# Mutations in an antibody Fv directed at ribonuclease VapC

The target is VapC, a bacterial ribonuclease. The site considered here is formed mainly by helices and their adjoining loops.

Target sequence: MRQGEAVFVDSGAWIALALSRDPLHERAREHWEILEEAGGRLHTSIPVVLETFTFLERNAHRDVALAWKESIYGRVPVKVLPCELRDLAQSWDYFRRKDLHKLSAVDATSFAIMKRARIRVAFTFDHHFAAVGFRLVG

Starting Fv sequences: VH: QVQLVQSGAEVKKPGASVKVSCKAFGYTFTRRDIHWVRQAPGQGLEWVGWIIPDSGKTRYAQKFQGRVTMTRDTSISTAYMELSRLRSDDTAVYYCARDGNELVLIVFDYWGQGTMVTVSS VL: DIQMTQSPSSVSASVGDRVTIACQASQSIYEYLNWYQQRPGKAPQLLIYKASTLQSGVPSRFSGSGSGTDFTLTINSLQPEDFATYYCQQGFEEPVTFGGGTKLEIK

Predicted structure:
């Protein structure tokens, strides 16, 4: 990973960071430290924020989900990118790929948003990001 | 090495204002929030608020709302806290502290050396 | 606001002893509790974050445990440099609040 590079954080990475009992928690923390040392410029998207919040509210607790939202709102430097109608429109093409088994719609929007924003690196544990040509943190 | 260096001790009269500085070394100033925490003599710790150096956004504990102003100068990697209409019970050591950059968790990983502010008539 | 209650307010112990300090939150803060050490005349220093994770450079004789409302800091095999005041701090919601402190005195 290059110094100061733009990085897209997906839902799985946010969840792993937020929940100490997540099986990927320690690996997520290691990647988080790599990003900070490299001066990584963090990005995410509105669909990812909504997916992450819903997961935390449903599977942890509403108070935890609200606390997570407060942390990314201003304490942690993250740029939250919109999902525009053109991103949604482009996202459907990923579902034509037979090698993307169990692809979520949110991940497909992430690919479209990353391409539009020219973000080449993902902080994720989801193999789909590598399969579509993005580099992974770690 | 991360270090936060604060301005020197101050003696003030009731009704005056004080402005404490906190200069950051050893990291990119705009990548971490700065919190302010105070400690009255022989007492515990009390959170005052935070500033986001990149945007200048602030949030203050309700107790200090209307009397505290936090600012920064990113060109010299320095945060400031100004407390107005001082009272004798504002006598404390004022610390700046760096946010630990944890999700959900608010934690302070590095602290300045503290600035003693004495308010007496 | 979440109140943090520490006990005991002070403790006297000998080098080599095991010391336990308790911290209780007025409502659940899950695992979002931190411990700080403050030596006389010095700023606080982060010791443990997220209930049980040691900060880099902190000796392994320090450990933290707990979740929800009840938390414990343990010092195994007390050393002379551990003479300090210890504070817990909830980091779950604003306003950030601290316990009243526990002064550890070494005989």

All structures are generated computationally, and the effects on binding are predicted from them, with nothing measured. Numbering is sequential along each chain and follows no antibody scheme. Binder residues are marked heavy or light, and unmarked residues belong to the target. Each trial modifies the incumbent, the best design so far, and is compared with it.

## 1. Heavy position 106

Mutating heavy I to Y at position 106, in CDR-H3, is expected to hurt binding, so the start remains the incumbent. A branched aliphatic side chain becomes a larger aromatic one, but neither design can be placed reliably on the target, leaving no contacts to explain the result.

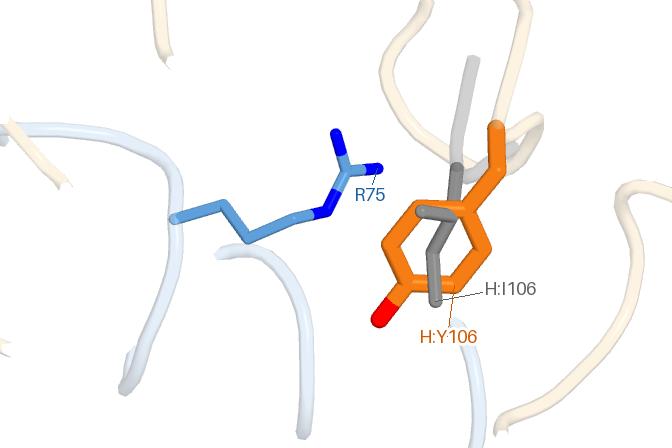
Heavy I to Y at position 106, with the old side chain in gray, the new one in orange and target R75 in blue. Here and below, any dashes link polar atoms that lie close in one sampled model; the text counts only contacts that most of the models share.

## 2. Heavy position 105

Heavy L to W at position 105 is expected to hurt and is dropped. The indole adds bulk to CDR-H3, but the binding orientation is still uncertain and the cause is unknown.

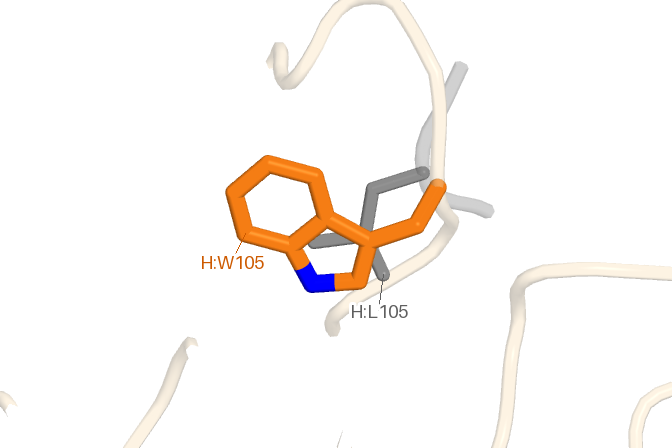
Heavy L to W at position 105, with no target residue near enough to draw.

## 3. Heavy position 104 and light position 50

This trial pairs heavy V to D at position 104 (CDR-H3) with light K to H at position 50 (CDR-L2). The pair is expected to hurt, and the start is retained. Both mutations shift the charge in the negative direction, but there is no dependable structure, and their effects cannot be separated.

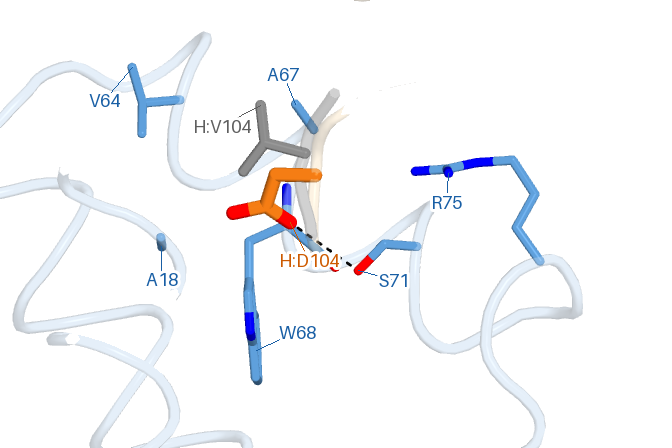
Heavy V to D at position 104, near target A67, W68, S71 and R75.

## 4. Heavy position 52

Heavy I to N at position 52, in CDR-H2, is expected to help greatly, and this variant becomes the incumbent. The Fv now adopts a well-defined orientation, in which heavy N52 hydrogen-bonds to the backbone of G74. A small amide plausibly suits this exposed loop backbone, to which the isoleucine side chain offers no polar partner.

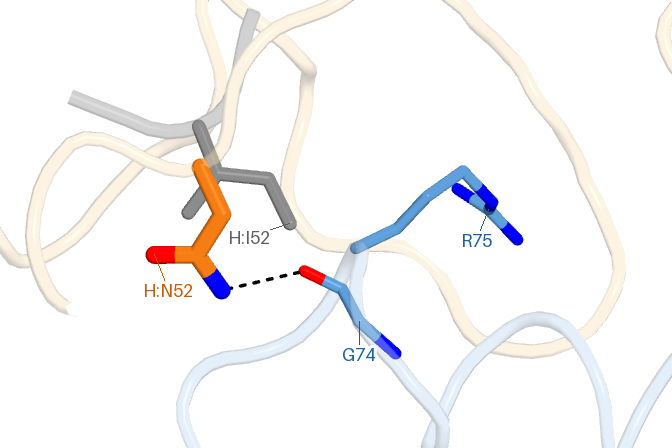
Heavy I to N at position 52, beside target G74 and R75.

## 5. Heavy positions 31, 102 and 106

Three heavy mutations are combined: R to K at position 31 (CDR-H1), E to L at position 102 and I to P at position 106 (both CDR-H3). They are expected to hurt severely and are discarded.

In the incumbent, heavy R31 forms a salt bridge with E36 and hydrogen-bonds to the backbone of G39 and G40. Heavy E102 pairs with R29, and heavy I106 rests against R75. The variant has no reliable placement. Lysine offers fewer hydrogen-bond donors, leucine cannot form a salt bridge, and proline constrains the loop, so any of the three could contribute.

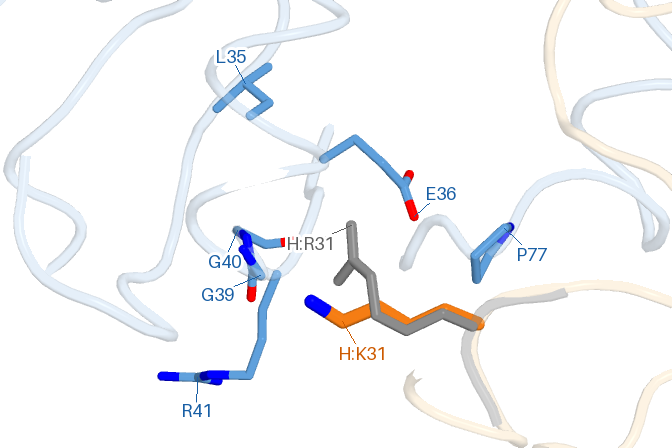
Heavy R to K at position 31, overlaid on the incumbent's pose near target E36, G39 and G40.

## 6. Heavy positions 52, 57 and 103

The heavy chain receives N to Q at position 52, K to L at position 57 (both CDR-H2) and L to E at position 103 (CDR-H3). This set is expected to hurt greatly, and the incumbent stands.

Beforehand, heavy N52 bonds to G74, heavy K57 grazes Y73, and heavy L103 sits among W14, L17, W68 and V76. Afterward, the orientation is uncertain. Placing a carboxylate in that hydrophobic patch is a likely cost, although the trial does not isolate it.

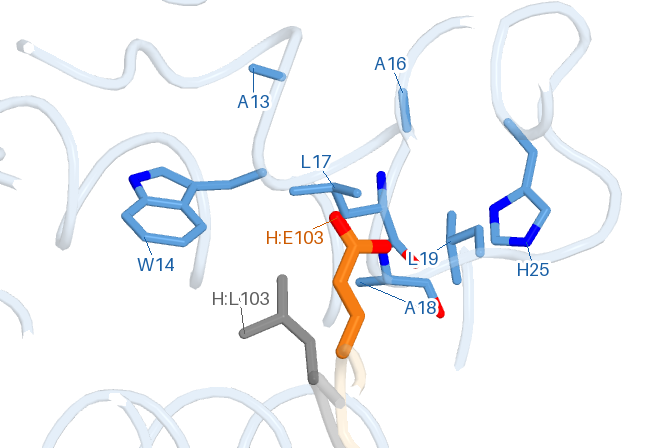
Heavy L to E at position 103, overlaid on the incumbent's pose near target W14, L17 and A18.

## 7. Heavy positions 32 and 103 and light position 29

Heavy R to H at position 32 (CDR-H1) and heavy L to P at position 103 accompany light I to V at position 29 (CDR-L1). Together they are expected to help greatly, and all three are carried forward.

Heavy H32 lies against E36 and hydrogen-bonds to it, replacing the arginine's salt bridge, while heavy R98 gains a salt bridge to the same glutamate. Heavy P103 stays on W14 and L17, here meeting W32 in place of W68 and V76. Light position 29 makes no consistent contact in either form. Elsewhere, light E31 engages S20, while contacts from heavy W50 to G74, heavy R59 to E70 and the heavy N101 backbone to W32 are lost. Proline may stiffen CDR-H3, and histidine may ease the crowding of positive charge around E36, but the credit belongs to the set.

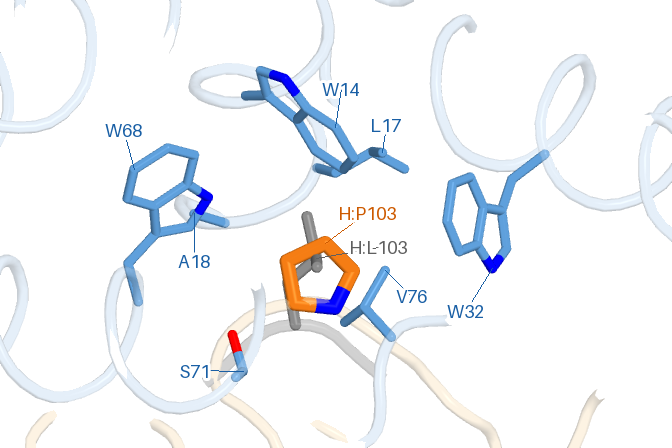
Heavy L to P at position 103, among target W14, L17, W32, W68 and V76.

## 8. Heavy position 33 and light position 30

Heavy D to A at position 33 (CDR-H1), together with light Y to F at position 30 (CDR-L1), is expected to help. Both mutations enter the incumbent.

Heavy D33 touches R75 without forming a salt bridge, and alanine preserves that contact. Light F30 gives up the tyrosine's hydrogen bonds to H61 and D63 but still lies against both and V64. Heavy W50 gains contact with G74 and R75, heavy N52 regains its bond to G74, and light Y32 leaves V64. Removing a poorly paired carboxylate may let CDR-H2 settle against the target loop.

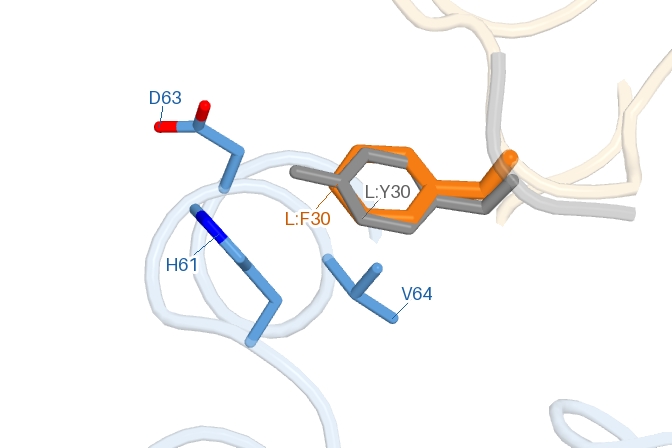
Light Y to F at position 30, beside target H61, D63 and V64.

## 9. Light position 49

The framework mutation light Y to N at position 49 is expected to make little difference and is not adopted. Tyrosine lies along R29 and hydrogen-bonds to it, whereas the shorter asparagine scarcely reaches it. That contact therefore appears dispensable.

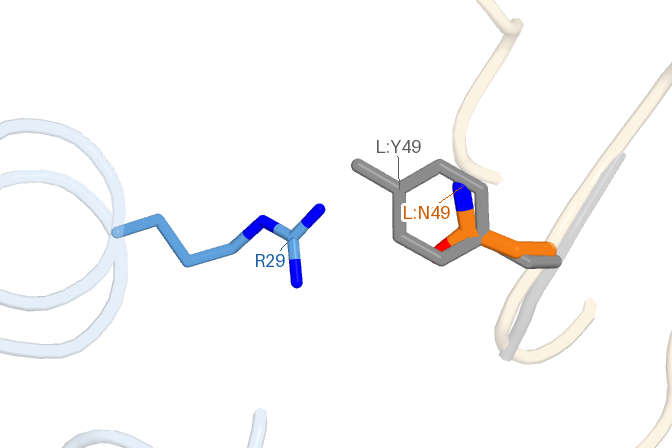
Light Y to N at position 49, beside target R29.

## 10. Heavy position 50 and light position 30

Combining heavy W to Y at position 50 (CDR-H2) with light F to Y at position 30 is expected to leave binding about the same, so the incumbent stays.

Heavy Y50 covers G74 and R75 as tryptophan does and adds a hydrogen bond to the R75 backbone. Light Y30 keeps the ring contacts and bonds to H61. These gains may be offset as heavy V104 leaves A67 and light K50 loses its bond to the L17 backbone.

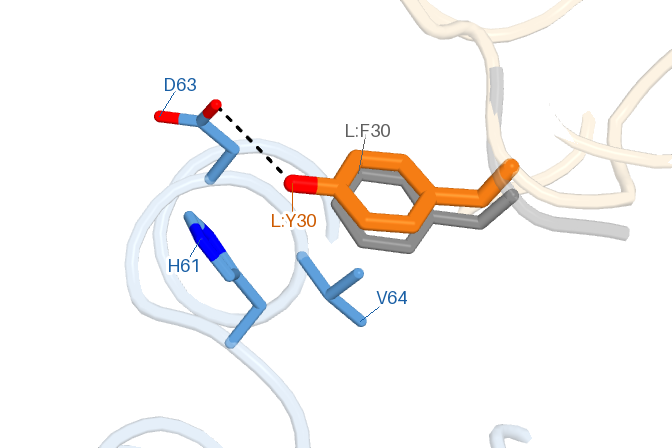
Light F to Y at position 30, beside target H61, D63 and V64.

## 11. Heavy positions 50 and 101 and light position 30

This trial combines heavy W to E at position 50, heavy N to L at position 101 (CDR-H3) and light F to Y at position 30. It is expected to hurt severely and is set aside.

Heavy E50 loses G74 and hardly meets R75, despite their opposite charges. Heavy L101 extends the asparagine's contact with W32 to V76 and P77, and light Y30 behaves as in trial 10. Losing the aromatic ring at heavy position 50 is thus a plausible cause, though a penalty from the leucine cannot be excluded.

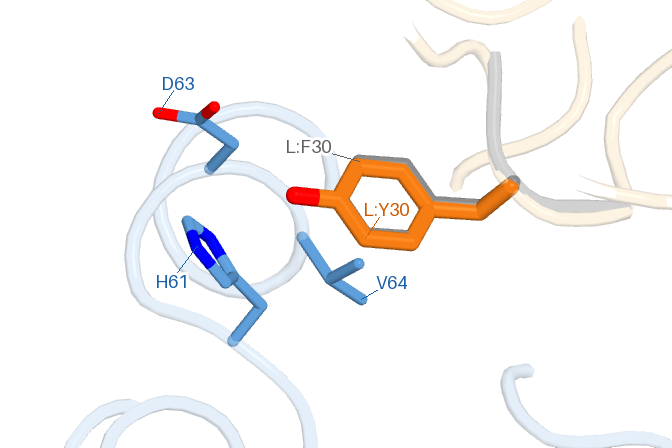
Light F to Y at position 30, with target H61, D63 and V64.

## 12. Light position 92

Light F to N at position 92, in CDR-L3, is expected to hurt and is not kept. Phenylalanine spans D63, V64 and A67, while asparagine only brushes A67. Light Y32 gains contact with V64, but heavy V104 leaves A67 and light Y49 loses its hydrogen bond to R29. A polar amide may be a poor match for this partly nonpolar helix face.

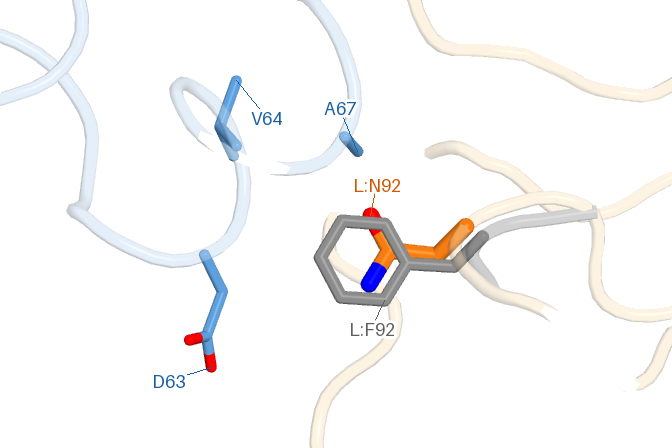
Light F to N at position 92, near target D63, V64 and A67.

## 13. Light position 92

Light F to L at position 92 is expected to be roughly neutral, leaving the incumbent in place. Leucine only skims D63 and A67, and the contacts from heavy V104 to A67 and light K50 to L17 lapse. Since leucine also forfeits the ring's packing, that loss alone cannot explain trial 12. Nonpolar character may matter more.

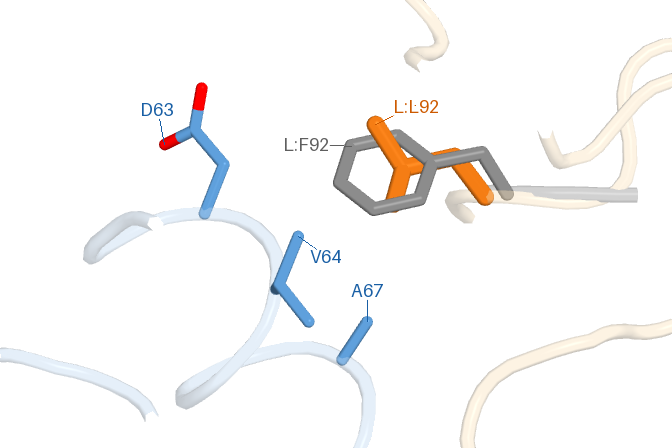
Light F to L at position 92, near target D63, V64 and A67.

## 14. Heavy positions 99 and 103

In CDR-H3, heavy D to Q at position 99 and heavy P to V at position 103 are together expected to neither help nor hurt. They are not carried forward.

Heavy Q99 loses the aspartate's salt bridge to R75, and heavy R98 loses its own to E36. Heavy V103 retains the proline's contacts with W14, L17 and W68, adds A18 and W32, and bonds through its backbone to S71. Fuller occupation of the hydrophobic patch may compensate for the lost charge pairs.

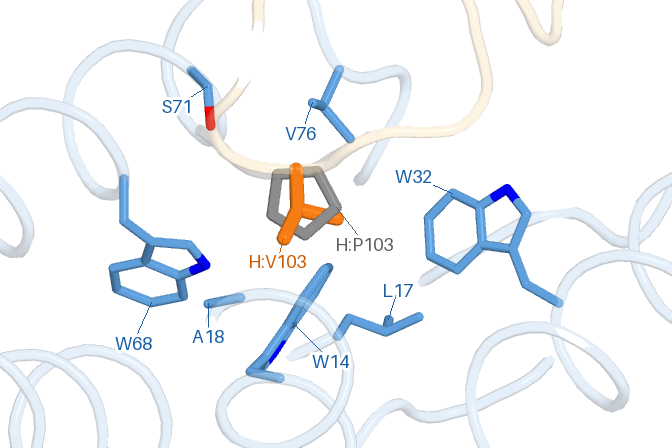
Heavy P to V at position 103, among target W14, L17, A18, W32, W68 and S71.

## 15. Heavy position 99

Heavy D to R at position 99 is expected to hurt, and the incumbent is retained. The salt bridge to R75 gives way to glancing contact with R75 and V76. Heavy A33 and the heavy E102 backbone also disengage from R75. Repulsion between the two arginines probably outweighs the contacts gained elsewhere with E36, Y73 and G74.

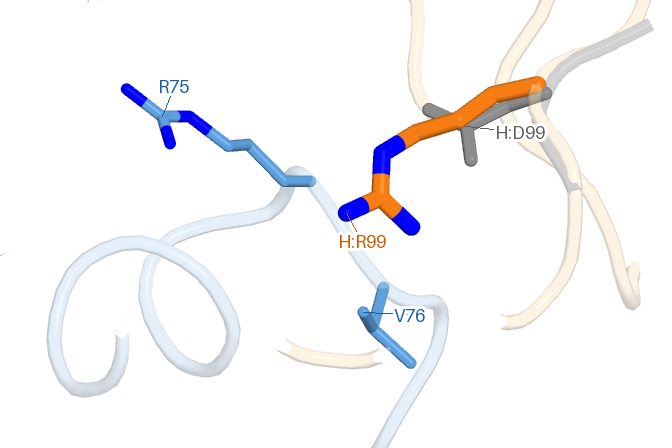
Heavy D to R at position 99, near target R75 and V76.

## The resulting design and the target's preferences

The best design is that of trial 8, which is predicted to bind far better than the start. It carries heavy H32, A33, N52 and P103, and light V29 and F30.

Final Fv sequences: VH: QVQLVQSGAEVKKPGASVKVSCKAFGYTFTRHAIHWVRQAPGQGLEWVGWINPDSGKTRYAQKFQGRVTMTRDTSISTAYMELSRLRSDDTAVYYCARDGNEPVLIVFDYWGQGTMVTVSS VL: DIQMTQSPSSVSASVGDRVTIACQASQSVFEYLNWYQQRPGKAPQLLIYKASTLQSGVPSRFSGSGSGTDFTLTINSLQPEDFATYYCQQGFEEPVTFGGGTKLEIK

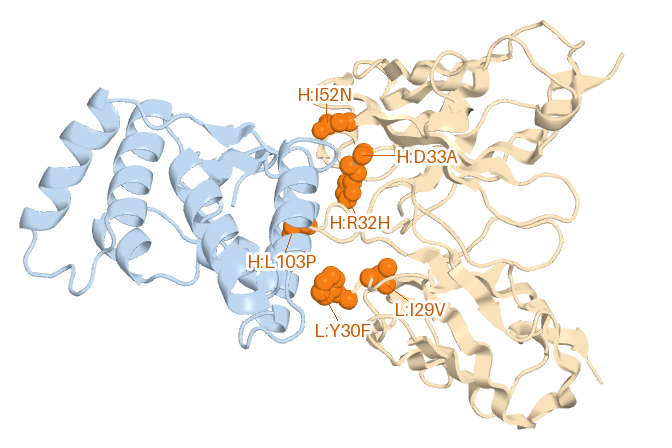
The whole complex, with the target in pale blue, the binder in pale orange and side chains that differ from the start as orange spheres.

The predictions favor an interface built around the target's G74 and R75. That loop suits a small hydrogen-bonding side chain at heavy position 52, where asparagine gives the only gain traced to a single mutation. The favored designs also have an aromatic ring at heavy position 50, and alanine and isoleucine against R75 at heavy positions 33 and 106. Aspartate suits heavy position 99, although glutamine is tolerated alongside heavy V103.

The patch around W14, L17 and W68 favors a compact nonpolar residue, such as proline or valine, at heavy position 103. Nearby charges are met by heavy R31, H32 and R98 around the target's E36 and by heavy E102 at R29, though their individual contributions are untested. The light chain accommodates an aromatic ring at position 30 and prefers a hydrophobic residue at position 92, while its position 49 appears permissive.

The predictions argue against positive charge at heavy position 99, a small polar residue at light position 92 and, at least in the starting design, large aromatics at heavy positions 105 and 106. Acidic residues at heavy positions 50, 103 and 104 also appear unfavorable, although that evidence comes only from combined mutations.